# Tuning a minibinder against a Corynebacterium protein

Our target was the tRNA adenosine deaminase-associated protein from Corynebacterium.

Target sequence: MEDEGTGVSFAVTVAYGENAWQVRSFRDDFTDPQVAVDAVRNLRSEGAAFALLCVDDDYFVIVRPHPARDMFLLSDATMAVDDDFAADILDELEADVPDLDPEELDDIDGWPDGDFDVLEDLGLSEEVLGVLADDQEAWPSEQLMRIAEELGFGEELAEATGLER

Starting binder: QSFLVRLFMSEERQEAIREFLRRRGVTDPDDQEEFMEILAEFVFKNGGFDFDNLDDPENKKILRKVLKKLRRRLRRRRAQ

In silico complex, binder last:
Amino acid sequence: MEDEGTGVSFAVTVAYGENAWQVRSFRDDFTDPQVAVDAVRNLRSEGAAFALLCVDDDYFVIVRPHPARDMFLLSDATMAVDDDFAADILDELEADVPDLDPEELDDIDGWPDGDFDVLEDLGLSEEVLGVLADDQEAWPSEQLMRIAEELGFGEELAEATGLER
Amino acid sequence: QSFLVRLFMSEERQEAIREFLRRRGVTDPDDQEEFMEILAEFVFKNGGFDFDNLDDPENKKILRKVLKKLRRRLRRRRAQ
């Protein structure tokens, strides 16, 4: 029995194969970045493969395993101040947690941090991904749908997650 | 229930906000009440929120910011 908590949360793998994008949900309770890394590796895809994580529609993470090192993009680095999973993502990036008191978070916008070139070889430049991830007026699930549309898998993402296009 | 919530929100407006919150996974009545307090304080300080059209893009942006603020407060309380 799953208790799905609050907000819009999902975890999907995205892989290109057989002339199409394939998007599949997997189970992730957002306590360990390795779960998504392993989910992508276990696809054993010959083409591009990565994961998209949406956590309570408060932030998203892109996870892309890579032979040299795993790549991550965190949509809101300020989440790491009071969310352990976001902090673990920054730790994987060897990035600093923002030096903010939890009370200071009430009045600030967030900002993305990580590997902005995570999808660049697939046609989504780090400049465009940076703009999409930094849109503080969009829900994280909407930001992920825009990313999916840029790469051509918006319909597949909608089917896997129930999101509206 | 706080004075600002009663000032800005009829029972009809409160139920619309509770439905929004349920769709976003916030079902605890105390958390829903805290959301409404944060929103009412925001509106008192800044204005510019149309309680009769939650789907308006400007109002959706405000609702997103208030919800994120609520969840950060809830996370902080769990960590203490």

Every structure and binding effect here was computed, not measured.

## Along the binder's fourth helix

Our model suggested that the first candidate, K61Y/K68Y/R72H/R76L, greatly hindered recognition of the target. Tyr61 gained a hydrogen bond to target Asp109, but look further along the binder's fourth helix. Positions 68 and 76 lost salt bridges to target Asp76 and Asp82, and His72 reached only Asp82, where arginine had also held Thr78 and Leu105. Removing so much positive charge beside acidic residues probably hurt. The starting design remained our template, the best so far.

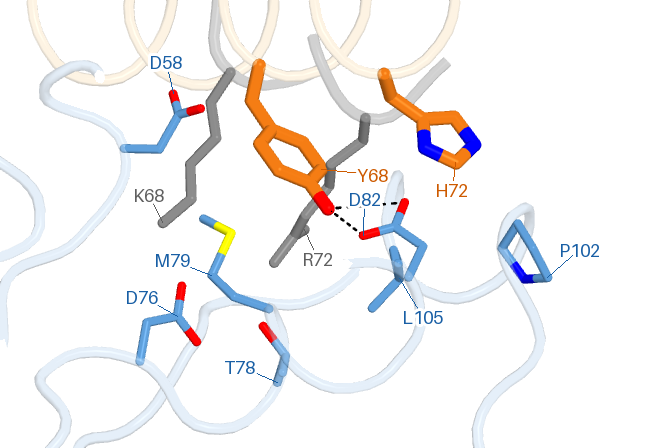
R72H and K68Y near target Asp76, Met79, Asp82 and Leu105, with old side chains gray, new ones orange and target residues blue. Here and below, any dashes link polar atoms that lie close in one sampled model; some don't hold up in repeat predictions, and the text doesn't count them.

When K60P/R64H was introduced into the template, predicted binding was essentially unchanged. Binder Lys60 had only grazed the target, so proline had little contact to lose. His64 stayed against target Trp139 and hydrogen-bonded to the backbone of Glu137 and Ala138, where arginine had used Gln136. We kept the template.

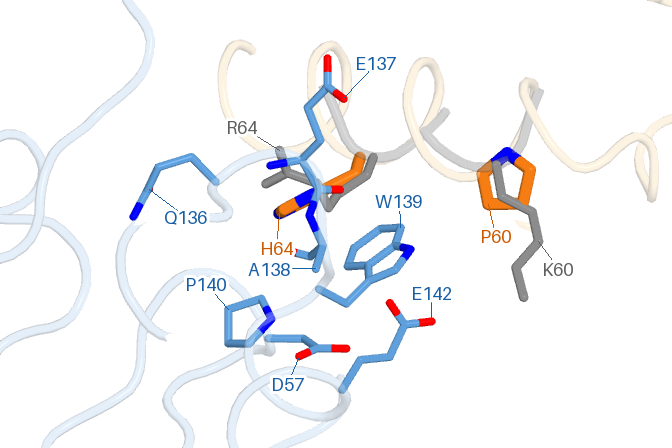
R64H and K60P beside target Gln136, Glu137, Ala138 and Trp139.

The modelled grip of the K61S candidate neither tightened nor loosened. Serine still rested against target Glu137 and added a hydrogen bond to it, perhaps worth little when water can supply the same bond. It was not carried forward.

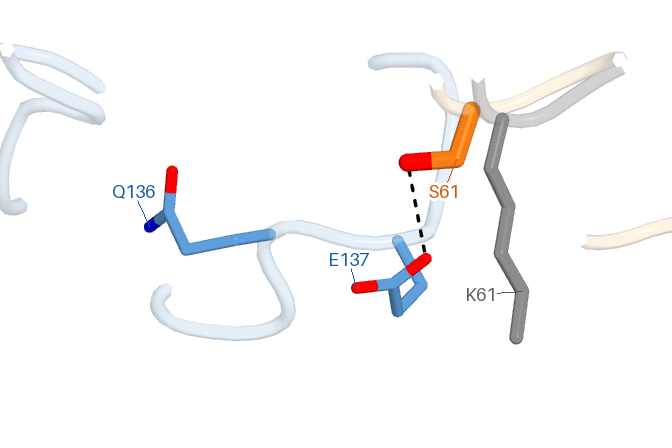
K61S with target Gln136 and Glu137.

Introducing R64V left the predicted affinity about where it was, and the template stood. Valine gave up arginine's hydrogen bond to the backbone of target Gln136, but lay against Glu137, Ala138 and Trp139. Taken with the histidine result, this suggested that covering the tryptophan mattered more here than charge.

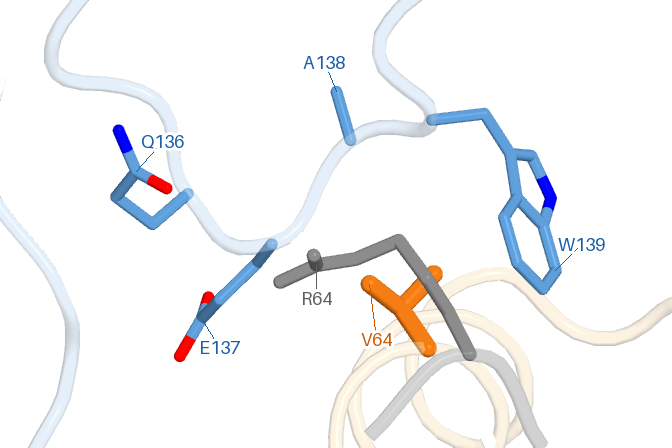
R64V next to target Glu137, Ala138 and Trp139.

Our model suggested that R71P severely hindered recognition. Binder Arg71 had formed a salt bridge with target Asp58 and a hydrogen bond to the Asp56 backbone. With proline, the binder could not be placed reliably at all. Proline offers neither interaction and tends to break helices, so either effect could have been responsible. We dropped it.

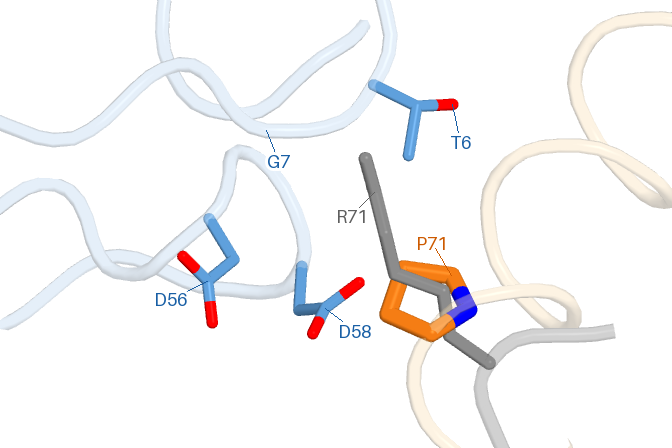
R71P near target Asp56 and Asp58.

## The third helix and the Trp139 patch

When N46H was introduced, predicted binding improved, and this candidate became the template. Neither side chain, in the binder's third helix, made a lasting contact with the target. Elsewhere, binder Arg72 even lost its hydrogen bond to target Thr78, and Arg75 its salt bridge to Asp58. The contacts did not explain the gain.

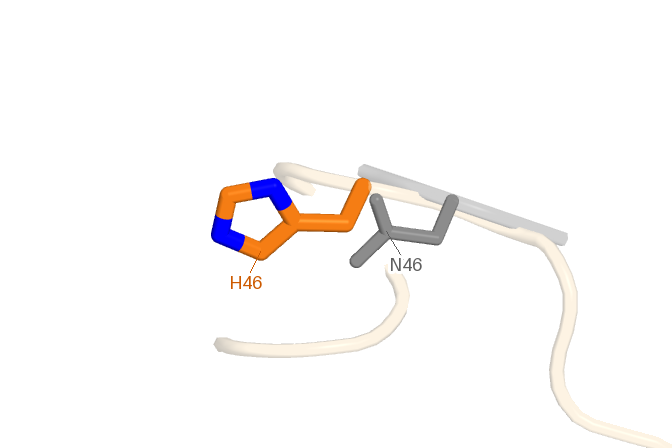
N46H, with no target residue close enough to draw.

The computed grip of the R24E/L67D candidate loosened sharply. Arg24, in the binder's second helix, had paired with target Asp57 and, like Leu67 in the fourth, leaned against Trp139. Both new side chains lost contact, the binder shifted, and its Phe20 left the tryptophan too. Adding acids beside an aromatic ring on an acidic surface was probably a poor match, and we set the pair aside.

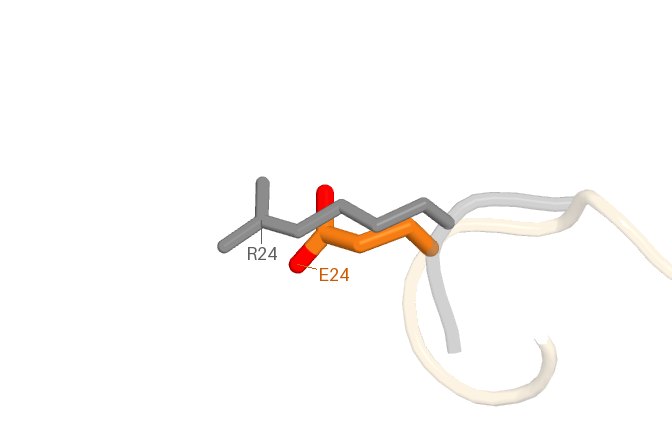
R24E, with the old binder laid onto the new pose and no target residue close enough to draw.

Introducing R24F alone greatly lowered the predicted affinity, so it too was discarded. Phenylalanine kept the contact with target Trp139 and added Val8, but the salt bridge to Asp57 vanished, amid some reshuffling along the binder's fourth helix. Notice that both replacements at position 24 removed that bridge, which suggested that the positive charge mattered.

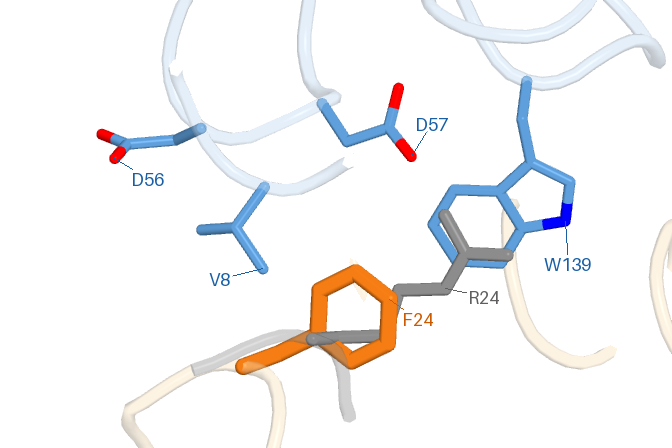
R24F among target Val8, Asp57 and Trp139.

## Around Glu137 and away from the interface

Our model suggested that E58T/K61R enhanced recognition, and both replacements entered the template. Binder Glu58 had sat close to target Glu137, like charge against like, whereas neutral threonine merely brushed it. Arg61 preserved the contact with target Gln136 and the salt bridge to Asp109 that lysine made in the outgoing template, and binder Lys65 now touched Asp109 as well. Relief of repulsion was a plausible reason, although neither replacement was tried alone.

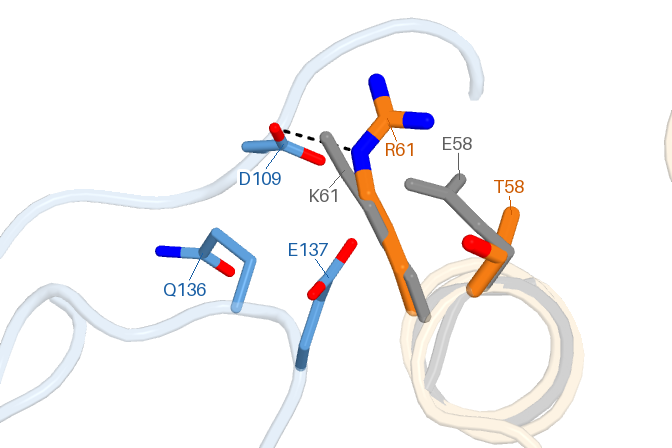
K61R and E58T with target Asp109, Gln136 and Glu137.

When F42Y was introduced, modelled binding stayed much the same. Neither ring, in the binder's third helix, made a persistent contact with the target, so the added hydroxyl had no evident partner there. The template was unchanged.

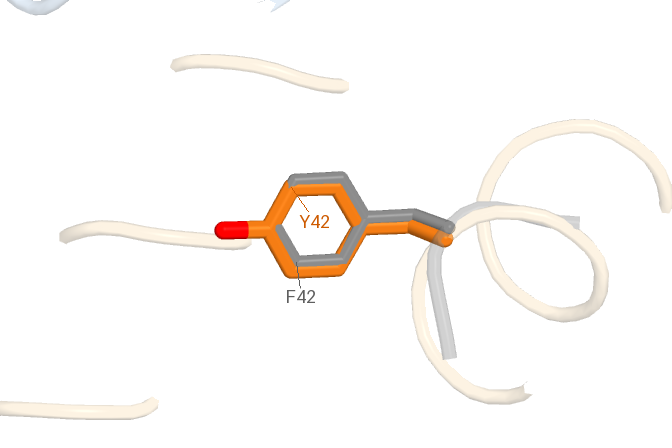
F42Y, with no target residue within drawing range.

## Both ends of the fourth helix

The predicted grip of the R22K/P57G/R71K/R76L candidate held about steady, and we did not adopt it. Lys22 lost a faint contact with target Thr6, Gly57 loosened the contact with Glu137, and Leu76 let go of Asp82 and Pro102. Lys71, however, kept arginine's links to target Asp56 and Asp58 and added a salt bridge to Asp56. Lysine thus seemed an adequate stand-in, and binder Arg76 dispensable, at least in this combination.

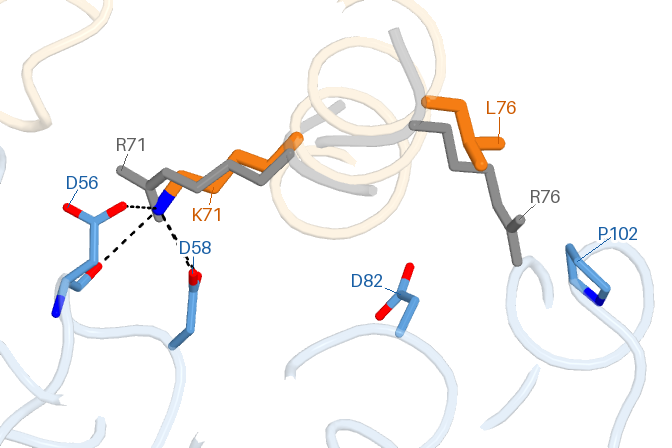
R71K and R76L near target Asp56, Asp58, Asp82 and Pro102.

Introducing K60H/L63Y/R72K/R76I lowered the computed affinity steeply, and we rejected it. In the template, binder Lys60 and Leu63 touched target Trp139, while Lys60, Arg72 and Arg76 formed salt bridges with Glu142, Asp106 and Asp82, respectively. Now the binder docked differently: His60 and Tyr63 lost contact, Lys72 only skimmed the region around target Asp109, and Ile76 landed on Glu137. We could not pin that rearrangement on any one replacement.

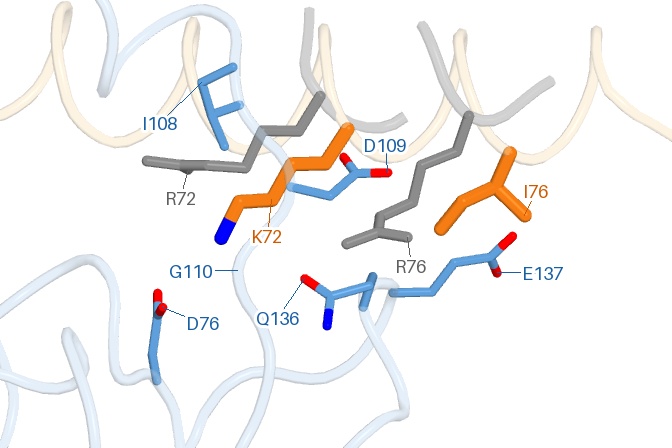
R72K and R76I near target Asp109, Gln136 and Glu137, with the old binder laid onto the new pose.

Our model suggested that F20Y/P57R strongly hindered recognition, so the template stayed. Binder Phe20 had rested against target Trp139 and Pro57 against Glu137, but the candidate gave no trustworthy docking arrangement. The added hydroxyl may have disturbed the packing, or arginine the start of the fourth helix. Glycine had been tolerated at 57 in another combination, so proline itself did not appear essential.

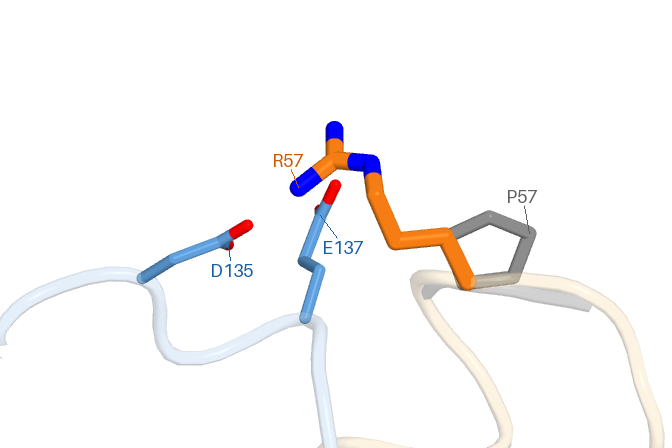
P57R near target Asp135 and Glu137, with the variant laid onto the earlier design's pose.

## The scaffold and the charged face

When F8L/V26I/F42Y/N59S was introduced, predicted binding improved, and all four replacements joined the template. They sat in the binder's first helix, a loop, the third helix and the fourth, and none engaged the target consistently before or after. F42Y alone had made no difference, pointing to the other three or to the combination. An effect on the binder's own fold was possible, but the contacts offered no explanation.

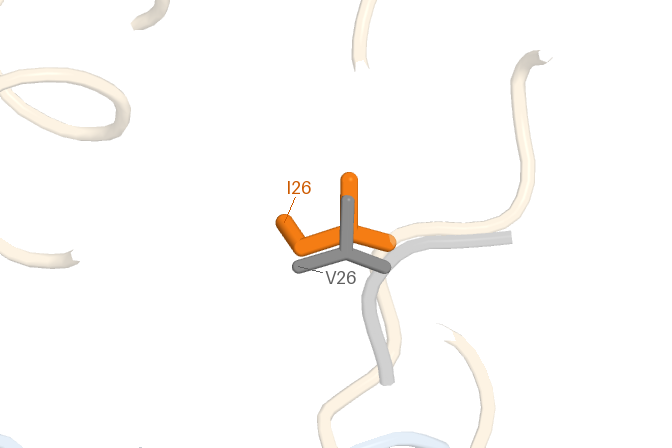
V26I, with no target residue near enough to show.

The modelled grip of the K60I/R61N/R71Y/R76A candidate loosened drastically, and we kept the template. Binder positions 60, 61 and 71 lost their salt bridges to target Glu142, Asp109 and Asp58, while Arg76 had been only marginally in contact. The binder shifted, leaving all four new side chains unengaged. Once again, stripping several positive charges was the likely cause.

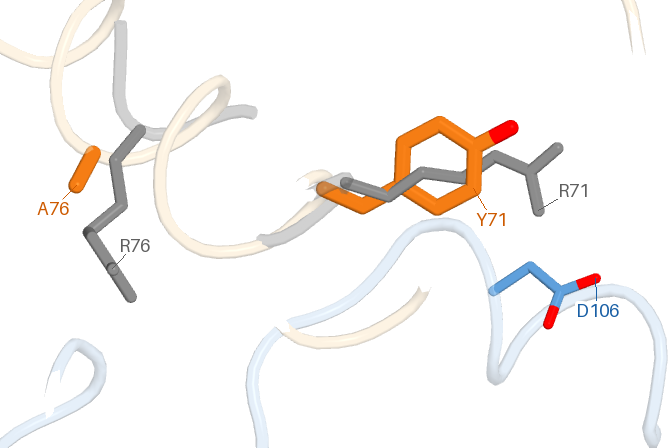
R71Y and R76A with target Asp106, the old binder laid onto the new pose.

## The whole interface

The best design carried F8L/V26I/F42Y/N46H/E58T/N59S/K61R. It was predicted to bind far better than the start, with a confidently modelled interface.

Final binder: QSFLVRLLMSEERQEAIREFLRRRGITDPDDQEEFMEILAEYVFKHGGFDFDNLDDPTSKRILRKVLKKLRRRLRRRRAQ

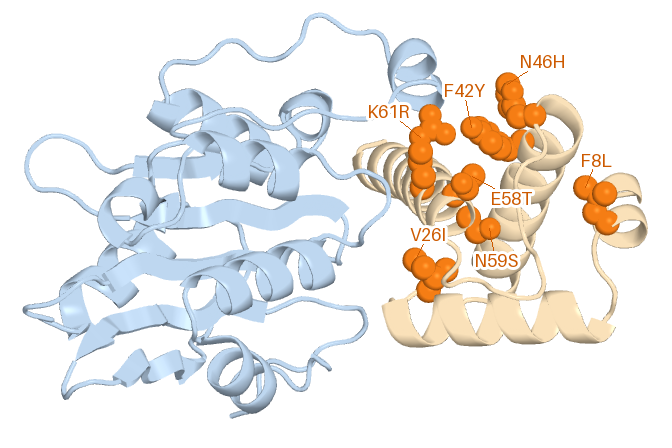
The final complex, with the target pale blue, the binder pale orange and side chains that differ from the start as orange spheres.

So what did this target want? The predictions favored a positively charged helix along its acidic surface. Binder Lys60 paired with target Glu142, Arg61 and Lys65 with Asp109, Lys68 with Asp76, Lys69 and Arg72 with Asp106, Arg71 with Asp58, and Arg75 with Asp82. Lysine seemed acceptable at 71, and arginine optional at 76.

They also favored surrounding target Trp139 with the hydrophobic binder residues Phe20, Leu63 and Leu67, together with Arg24, which also bridged to target Asp57. Binder position 64 tolerated arginine, histidine or valine, each touching that ring, and a neutral residue at 58 accompanied a predicted gain.

The things to avoid, by these predictions, were acids facing the Trp139 patch, loss of the positive charge at binder position 24, proline at 71, and removal of several salt bridges at once. Positions away from the interface deserved attention too, since some of the computed gains arose there.